# Designing a minibinder for a DUF1902 domain-containing protein

The surface this binder covers has two parts: a strand with its adjoining loops, and a helical stretch alongside that mixes nonpolar and charged side chains. It belongs to a DUF1902 domain-containing protein from Okeania sp. SIO3I5. The 69-residue binder has two strands and two helices.

All structures here are predicted, and every outcome comes from a computed assessment of the interface, not a measurement.

Target sequence: MAQQITCQVESFWDAEAKVWVATSADLPGLATEADTIEALSQKLREMIPELMVLNQIISSDYVGNIEFKLTSYRQEEIKVAS

Starting binder: MKKKLKVIVMPFEINGKKHAFLALFPEDSERIIRVLLKQVEEIIKETEGEEVVKEKVERFLERIEEVKQ

Here is the predicted structure of the unmutated complex.
């Protein structure tokens, strides 16, 4: 029987390193980085199922869907000069 | 076919029951290693106590070095 498997992921922009850093309180051990949100999402699609199997959230022969929610935070300063 | 990810395993105990912190090897950077170390530190503090945090963090670093080889 298929069940709703979800994972909330947060990412923060590191302006010095110019990367997005992602972690999840739902999935301890998930930590990765990427230059763009698209690249980050691709890494997450690969890593989340592997970690969920390792953490026994899903079985190694699980067939079904995994949903993740990516919330990204980025703060920038705009200098307005004359 | 997707690339296989390497696993770092850090065991710990809660009331004599065995658990493991499991992480995928950070092919990325030392920045990610430090994020993982913070996660290990917090878990060990809550489960085994602050007195063993340093030892367990050092063990985690040793496991990372083993995986890099």
């Amino acid at each position: 029987m298929a069940q709703q498997i979800t994972c909330q992921v947060e990412s923060f922009w590191d302006a010095e390193a110019k990367v997005w850093v992602a972690t999840s309180a739902d999935l301890p051990g998930l930590a990765t980085e990427a230059d763009t949100i698209e690249a980050l999402s691709q890494k997450l699609r690969e890593m989340i199922p592997e970690l969920m199997v390792l953490n026994q959230i899903i079985s190694s022969d699980y067939v079904g869907n995994i949903e993740f929610k990516l919330t990204s935070y980025r703060q920038e300063e705009i200098k307005v000069a004359s | 076919m997707k690339k296989k990810l390497k696993v770092i395993v850090m065991p710990f105990e809660i009331n004599g029951k065995k658990h493991a912190f499991l992480a995928l090897f950070p092919e990325d950077s030392e920045r990610i290693i430090r994020v993982l170390l913070k996660q290990v530190e917090e878990i060990i503090k809550e489960t085994e106590g602050e007195e063993v945090v340093k030892e367990k963090v050092e063990r985690f670093l040793e496991r990372i070095e083993e995986v890099k080889q």

Each round makes one or more substitutions in the parent sequence, the best design so far.

## The binder's strands and first helix

Round 1. What happens when L5→E puts a negative charge on the binder's first strand?

Result: The substitution is computed to be favorable and joins the parent sequence. Leucine packed against target M47, whereas glutamate forms a salt bridge with target K43. The binder also shifts, bringing its V9 and A20 against target L54, so the benefit may extend beyond the charge pair.

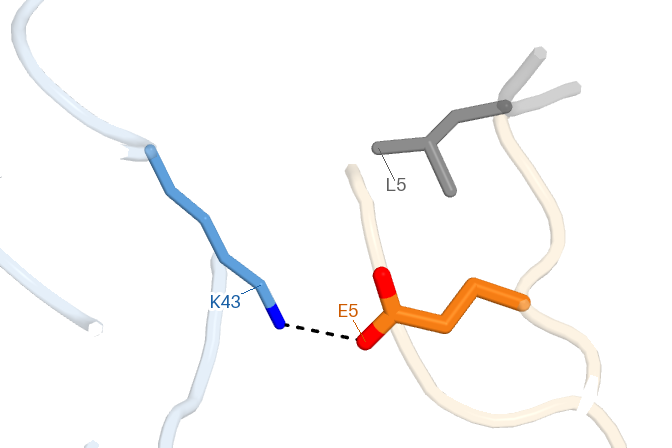
L5→E beside target K43, with the old side chain gray, the new one orange and the target blue. Each close-up shows one of several predicted models, with close polar atoms joined by dashes; a bond that most other predictions lack is treated as absent in the text.

Round 2. How does another glutamate, F25→E, fare on the second strand?

Result: This one is computed to be strongly unfavorable. Phenylalanine only grazed target E33, and glutamate finds no lasting partner. The E5 salt bridge disappears, as do the backbone hydrogen bonds from binder L22 to target G29 and A31. Repulsion from target E33 may contribute.

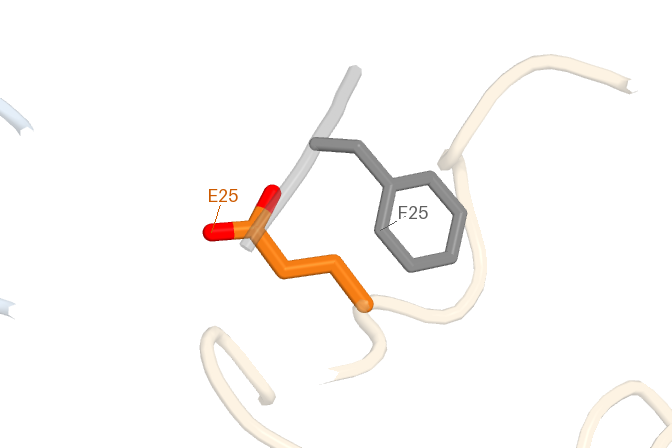
F25→E, with no target residue near enough to draw.

Round 3. What does R31→K/L36→F do in the first helix?

Result: The pair is computed to be highly unfavorable, and no reliable pose emerges. In the parent sequence, R31 lies against target V19 and V21 and forms a salt bridge with E33, while binder L36 touches target A31. Either lysine's shorter reach or phenylalanine's bulk could be responsible.

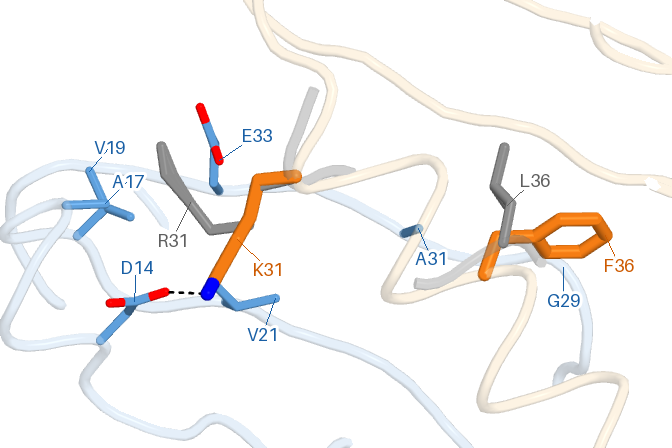
R31→K/L36→F with target residues including V19, V21, A31 and E33.

Round 4. What about F25→Y/I43→L, two conservative substitutions in the second strand and first helix?

Result: Together they are computed to be strongly unfavorable. Tyrosine settles against target K43, while binder residue 43 still just brushes target P28. The E5 salt bridge and the backbone bond from binder L22 to target A31 vanish again. Those shared losses suggest that position 25 affects how the strand sits, though I43→L may contribute.

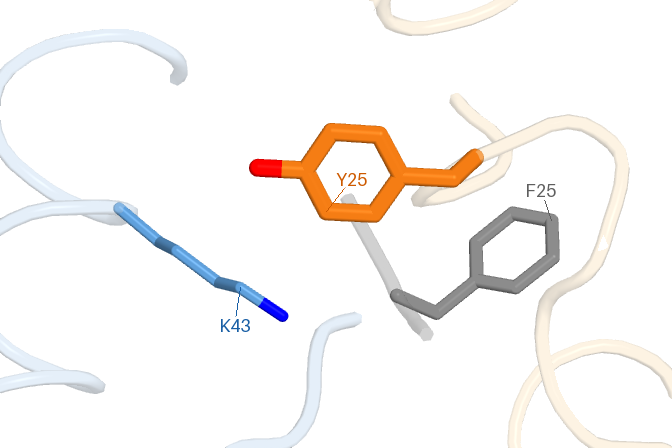
F25→Y beside target K43.

## The second strand and the chain's ends

Round 5. How does P26→Y play out at the end of the second strand?

Result: It is computed to be favorable and is carried forward. Proline touched only target E33. Tyrosine covers target V19, E33 and A34, and hydrogen bonds to E33 and D35. Binder L24 gains a backbone bond to target E33, and binder K3 a salt bridge with target D35. Replacing proline frees a backbone NH, which plausibly helps the strands pair, while the ring adds packing.

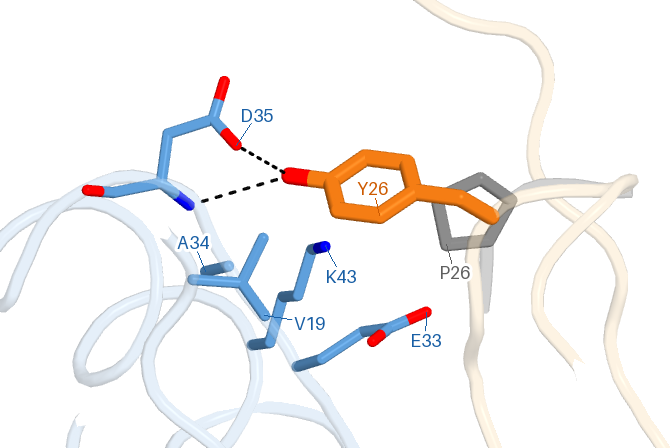
P26→Y with target V19, E33, A34, D35 and K43.

Round 6. What follows from A23→I/Y26→L, both on that strand?

Result: The computed effect is very unfavorable. Binder residue 23 moves from target A31 to E50 and L51, and leucine keeps none of the tyrosine's contacts. Binder L22 also loses its backbone bond to target A31. The strand appears displaced, but neither substitution can be blamed alone.

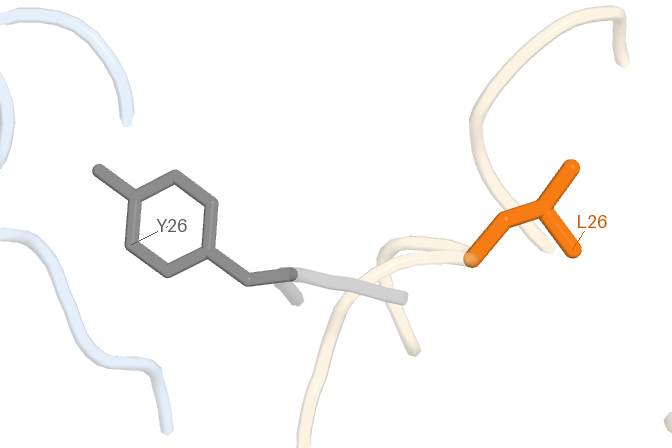
Y26→L, with no target residue within drawing range.

Round 7. And A23→T by itself?

Result: This too is computed to be strongly unfavorable. Alanine sat against target A31, but threonine only skims G29, A31 and M47, and binder L24 loses its backbone bond to target E33. A branched side chain probably fits poorly where the chains come so close.

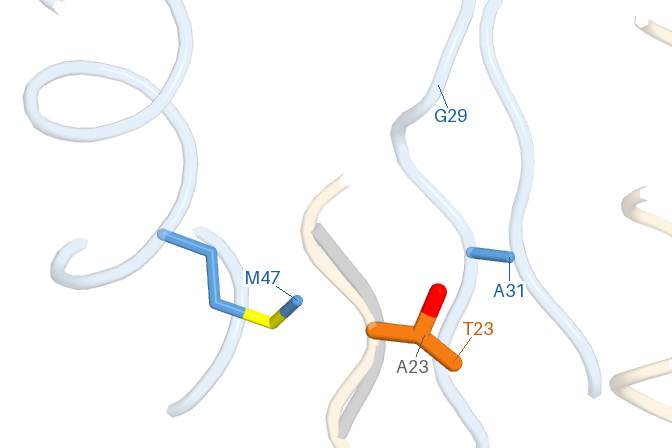
A23→T with target G29, A31 and M47.

Round 8. What comes of M1→Q/V52→I, at the binder's N-terminus and in its second helix?

Result: The pair is computed to be neutral, and the parent sequence stays. Neither position holds a lasting contact with the target, before or after.

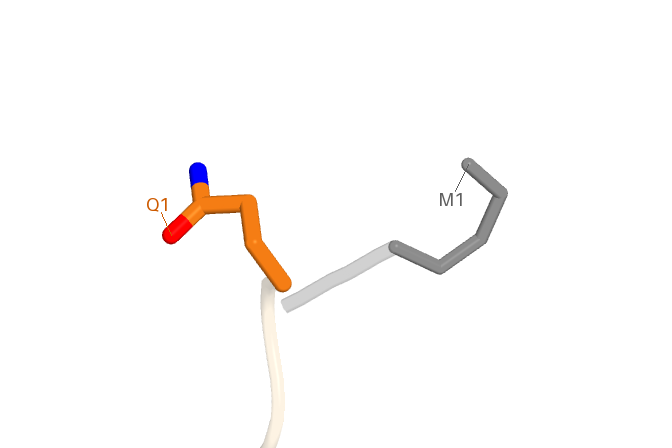
M1→Q, with no target residue close enough to show.

## The middle of the pairing strand

Round 9. How do the adjacent substitutions A23→Q/L24→V fare?

Result: They are computed to be strongly unfavorable. Glutamine gives up alanine's snug contact with target A31. Valine loses leucine's packing on target K43 and M47 and its backbone bonds to A31, T32 and E33. Crowding at position 23 would fit round 7, although valine's own effect remains unknown.

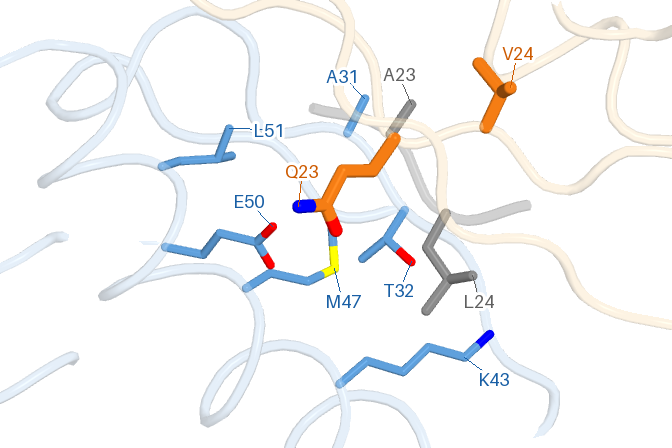
A23→Q/L24→V with target A31, T32, K43, M47, E50 and L51.

Round 10. What if F21→M exchanges a ring for a flexible chain?

Result: The exchange is computed to be unfavorable. Phenylalanine rested on target G29, while methionine makes only glancing contact with G29 and L51. Glycine leaves the backbone exposed, and a flat ring likely covers it better.

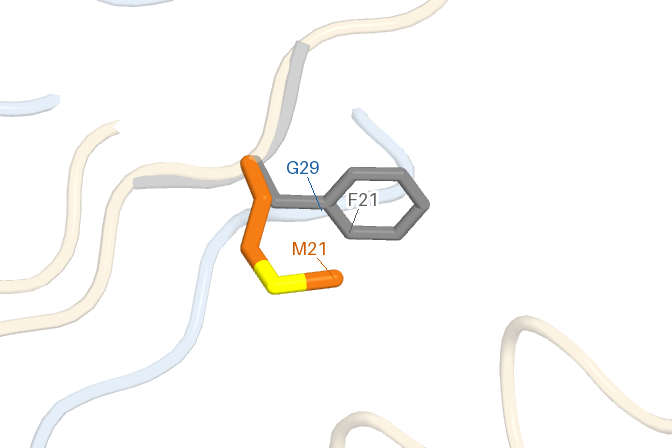
F21→M beside target G29.

Round 11. What does shortening a side chain with L24→A do?

Result: The computed effect is neutral, so the parent sequence is kept. Alanine stops touching target K43 but still meets M47 and keeps the backbone bonds to A31, T32 and E33. The backbone seems to matter more here than side-chain size.

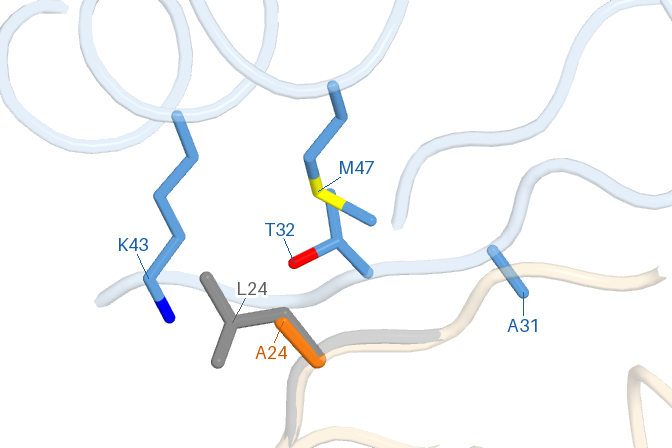
L24→A with target A31, T32, K43 and M47.

Round 12. How does the smaller, more polar L22→T compare?

Result: It is computed to make little difference and is not adopted. Leucine packed on target M47, E50 and L51, with backbone bonds to G29 and A31. Threonine meets target L54 in a shifted pose that lacks the binder's K3 and E5 salt bridges. New packing by binder V7, F21 and A23 may compensate, but the contacts do not fully explain the tie.

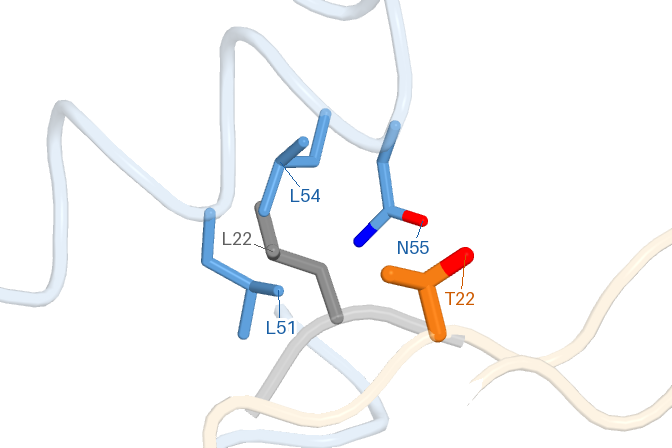
L22→T with target L51, L54 and N55.

Round 13. What happens with L24→M?

Result: Methionine is computed to be neutral, leaving the parent sequence in place. It reproduces leucine's backbone bonds and its packing on target K43 and M47, as might be expected of a similarly sized nonpolar residue.

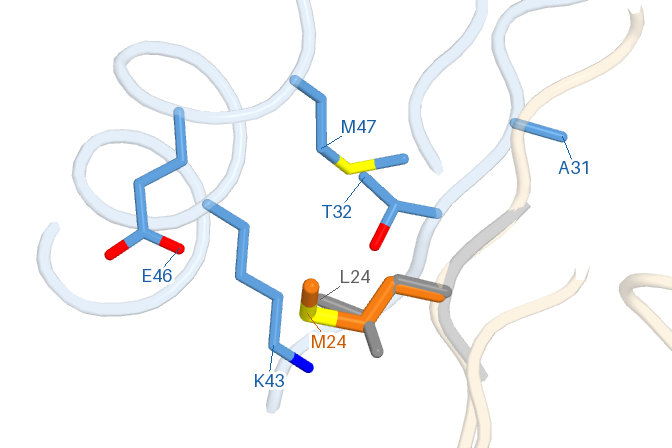
L24→M with target A31, T32, K43, E46 and M47.

## The binder's helices and the rim of the interface

Round 14. What is the effect of Q39→N, one methylene shorter, in the first helix?

Result: The substitution is computed to be severely unfavorable, with no dependable pose. Glutamine lay against target G29 and hydrogen bonded to the backbone of G29 and L30. Asparagine has the same amide but presumably cannot reach as far.

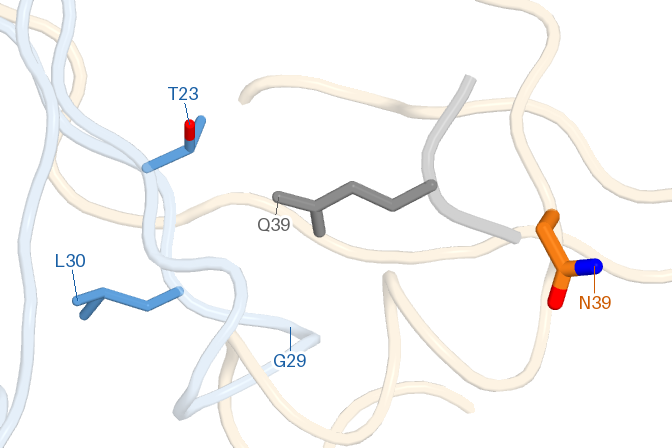
Q39→N with target T23, G29 and L30.

Round 15. How about K18→Q/K68→L, which removes lysines from the second strand and second helix?

Result: The pair is computed to be favorable and enters the parent sequence. Neither position has a steady target contact, before or after. Binder R31 trades target V21 for A17, but that hardly explains the gain, and neither substitution can be credited separately.

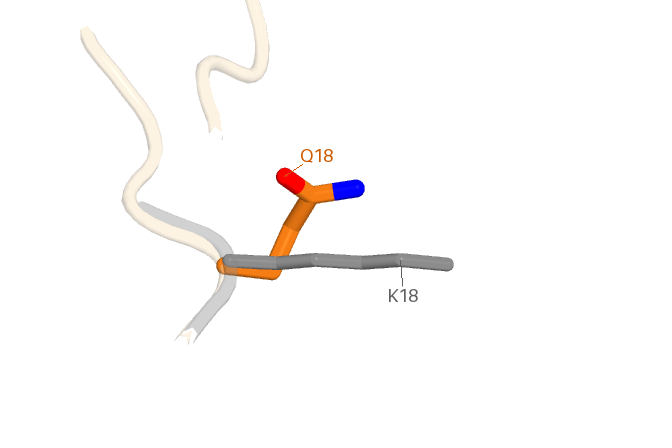
K18→Q, with no target residue near enough to appear.

Round 16. What does removing a hydroxyl with Y26→F do?

Result: Its computed effect is neutral, and tyrosine is retained. Phenylalanine keeps the packing on target V19, E33 and A34 and the backbone bond to E33, losing the hydrogen bonds to D35. The ring and backbone therefore seem to supply most of round 5's benefit.

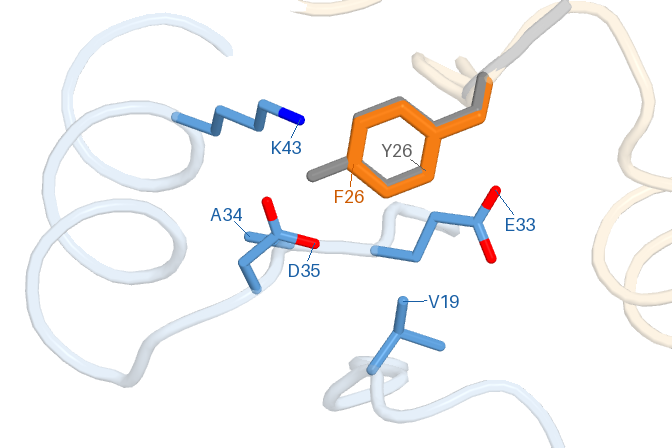
Y26→F with target V19, E33, A34, D35 and K43.

Round 17. What happens when Q39→Y places a ring in the first helix?

Result: This is computed to be unfavorable. Tyrosine packs on target P28 and G29 but lacks glutamine's hydrogen bonds, and binder A20, F21 and L36 lose contacts. Together with round 14, this suggests that the position needs both an amide and the right length.

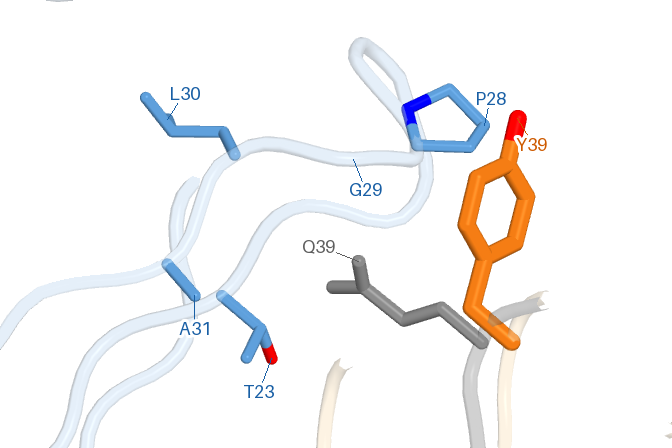
Q39→Y with target T23, P28, G29, L30 and A31.

## The whole interface

The best design comes from round 15 and carries L5→E/K18→Q/P26→Y/K68→L. Its interface is predicted with confidence and is computed to be far more favorable than the starting one.

Final binder: MKKKEKVIVMPFEINGKQHAFLALFYEDSERIIRVLLKQVEEIIKETEGEEVVKEKVERFLERIEEVLQ

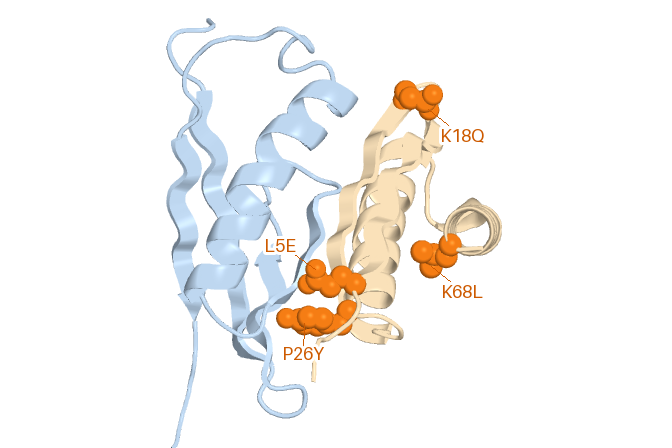
The final complex, with the target pale blue, the binder pale orange and the substituted side chains as orange spheres.

The predictions favor a binder strand that pairs with the target's backbone around G29 to E33. Along it, they prefer phenylalanine at binder position 21, small alanine at 23 and an aromatic ring at 26. Phenylalanine is the safest choice at 25, while 24 accepts leucine, alanine or methionine. Leucine at 22 meets the target's helical surface, though threonine does about as well in another pose.

Around that strand, the models favor glutamate at binder position 5 facing target K43, and glutamine at 39 reaching the target backbone at G29 and L30. Binder R31 and L36 are best kept, although they were only changed together. The predictions argue against enlarging position 23, placing an acid at 25, restoring proline at 26, or giving up the reach or amide of Q39.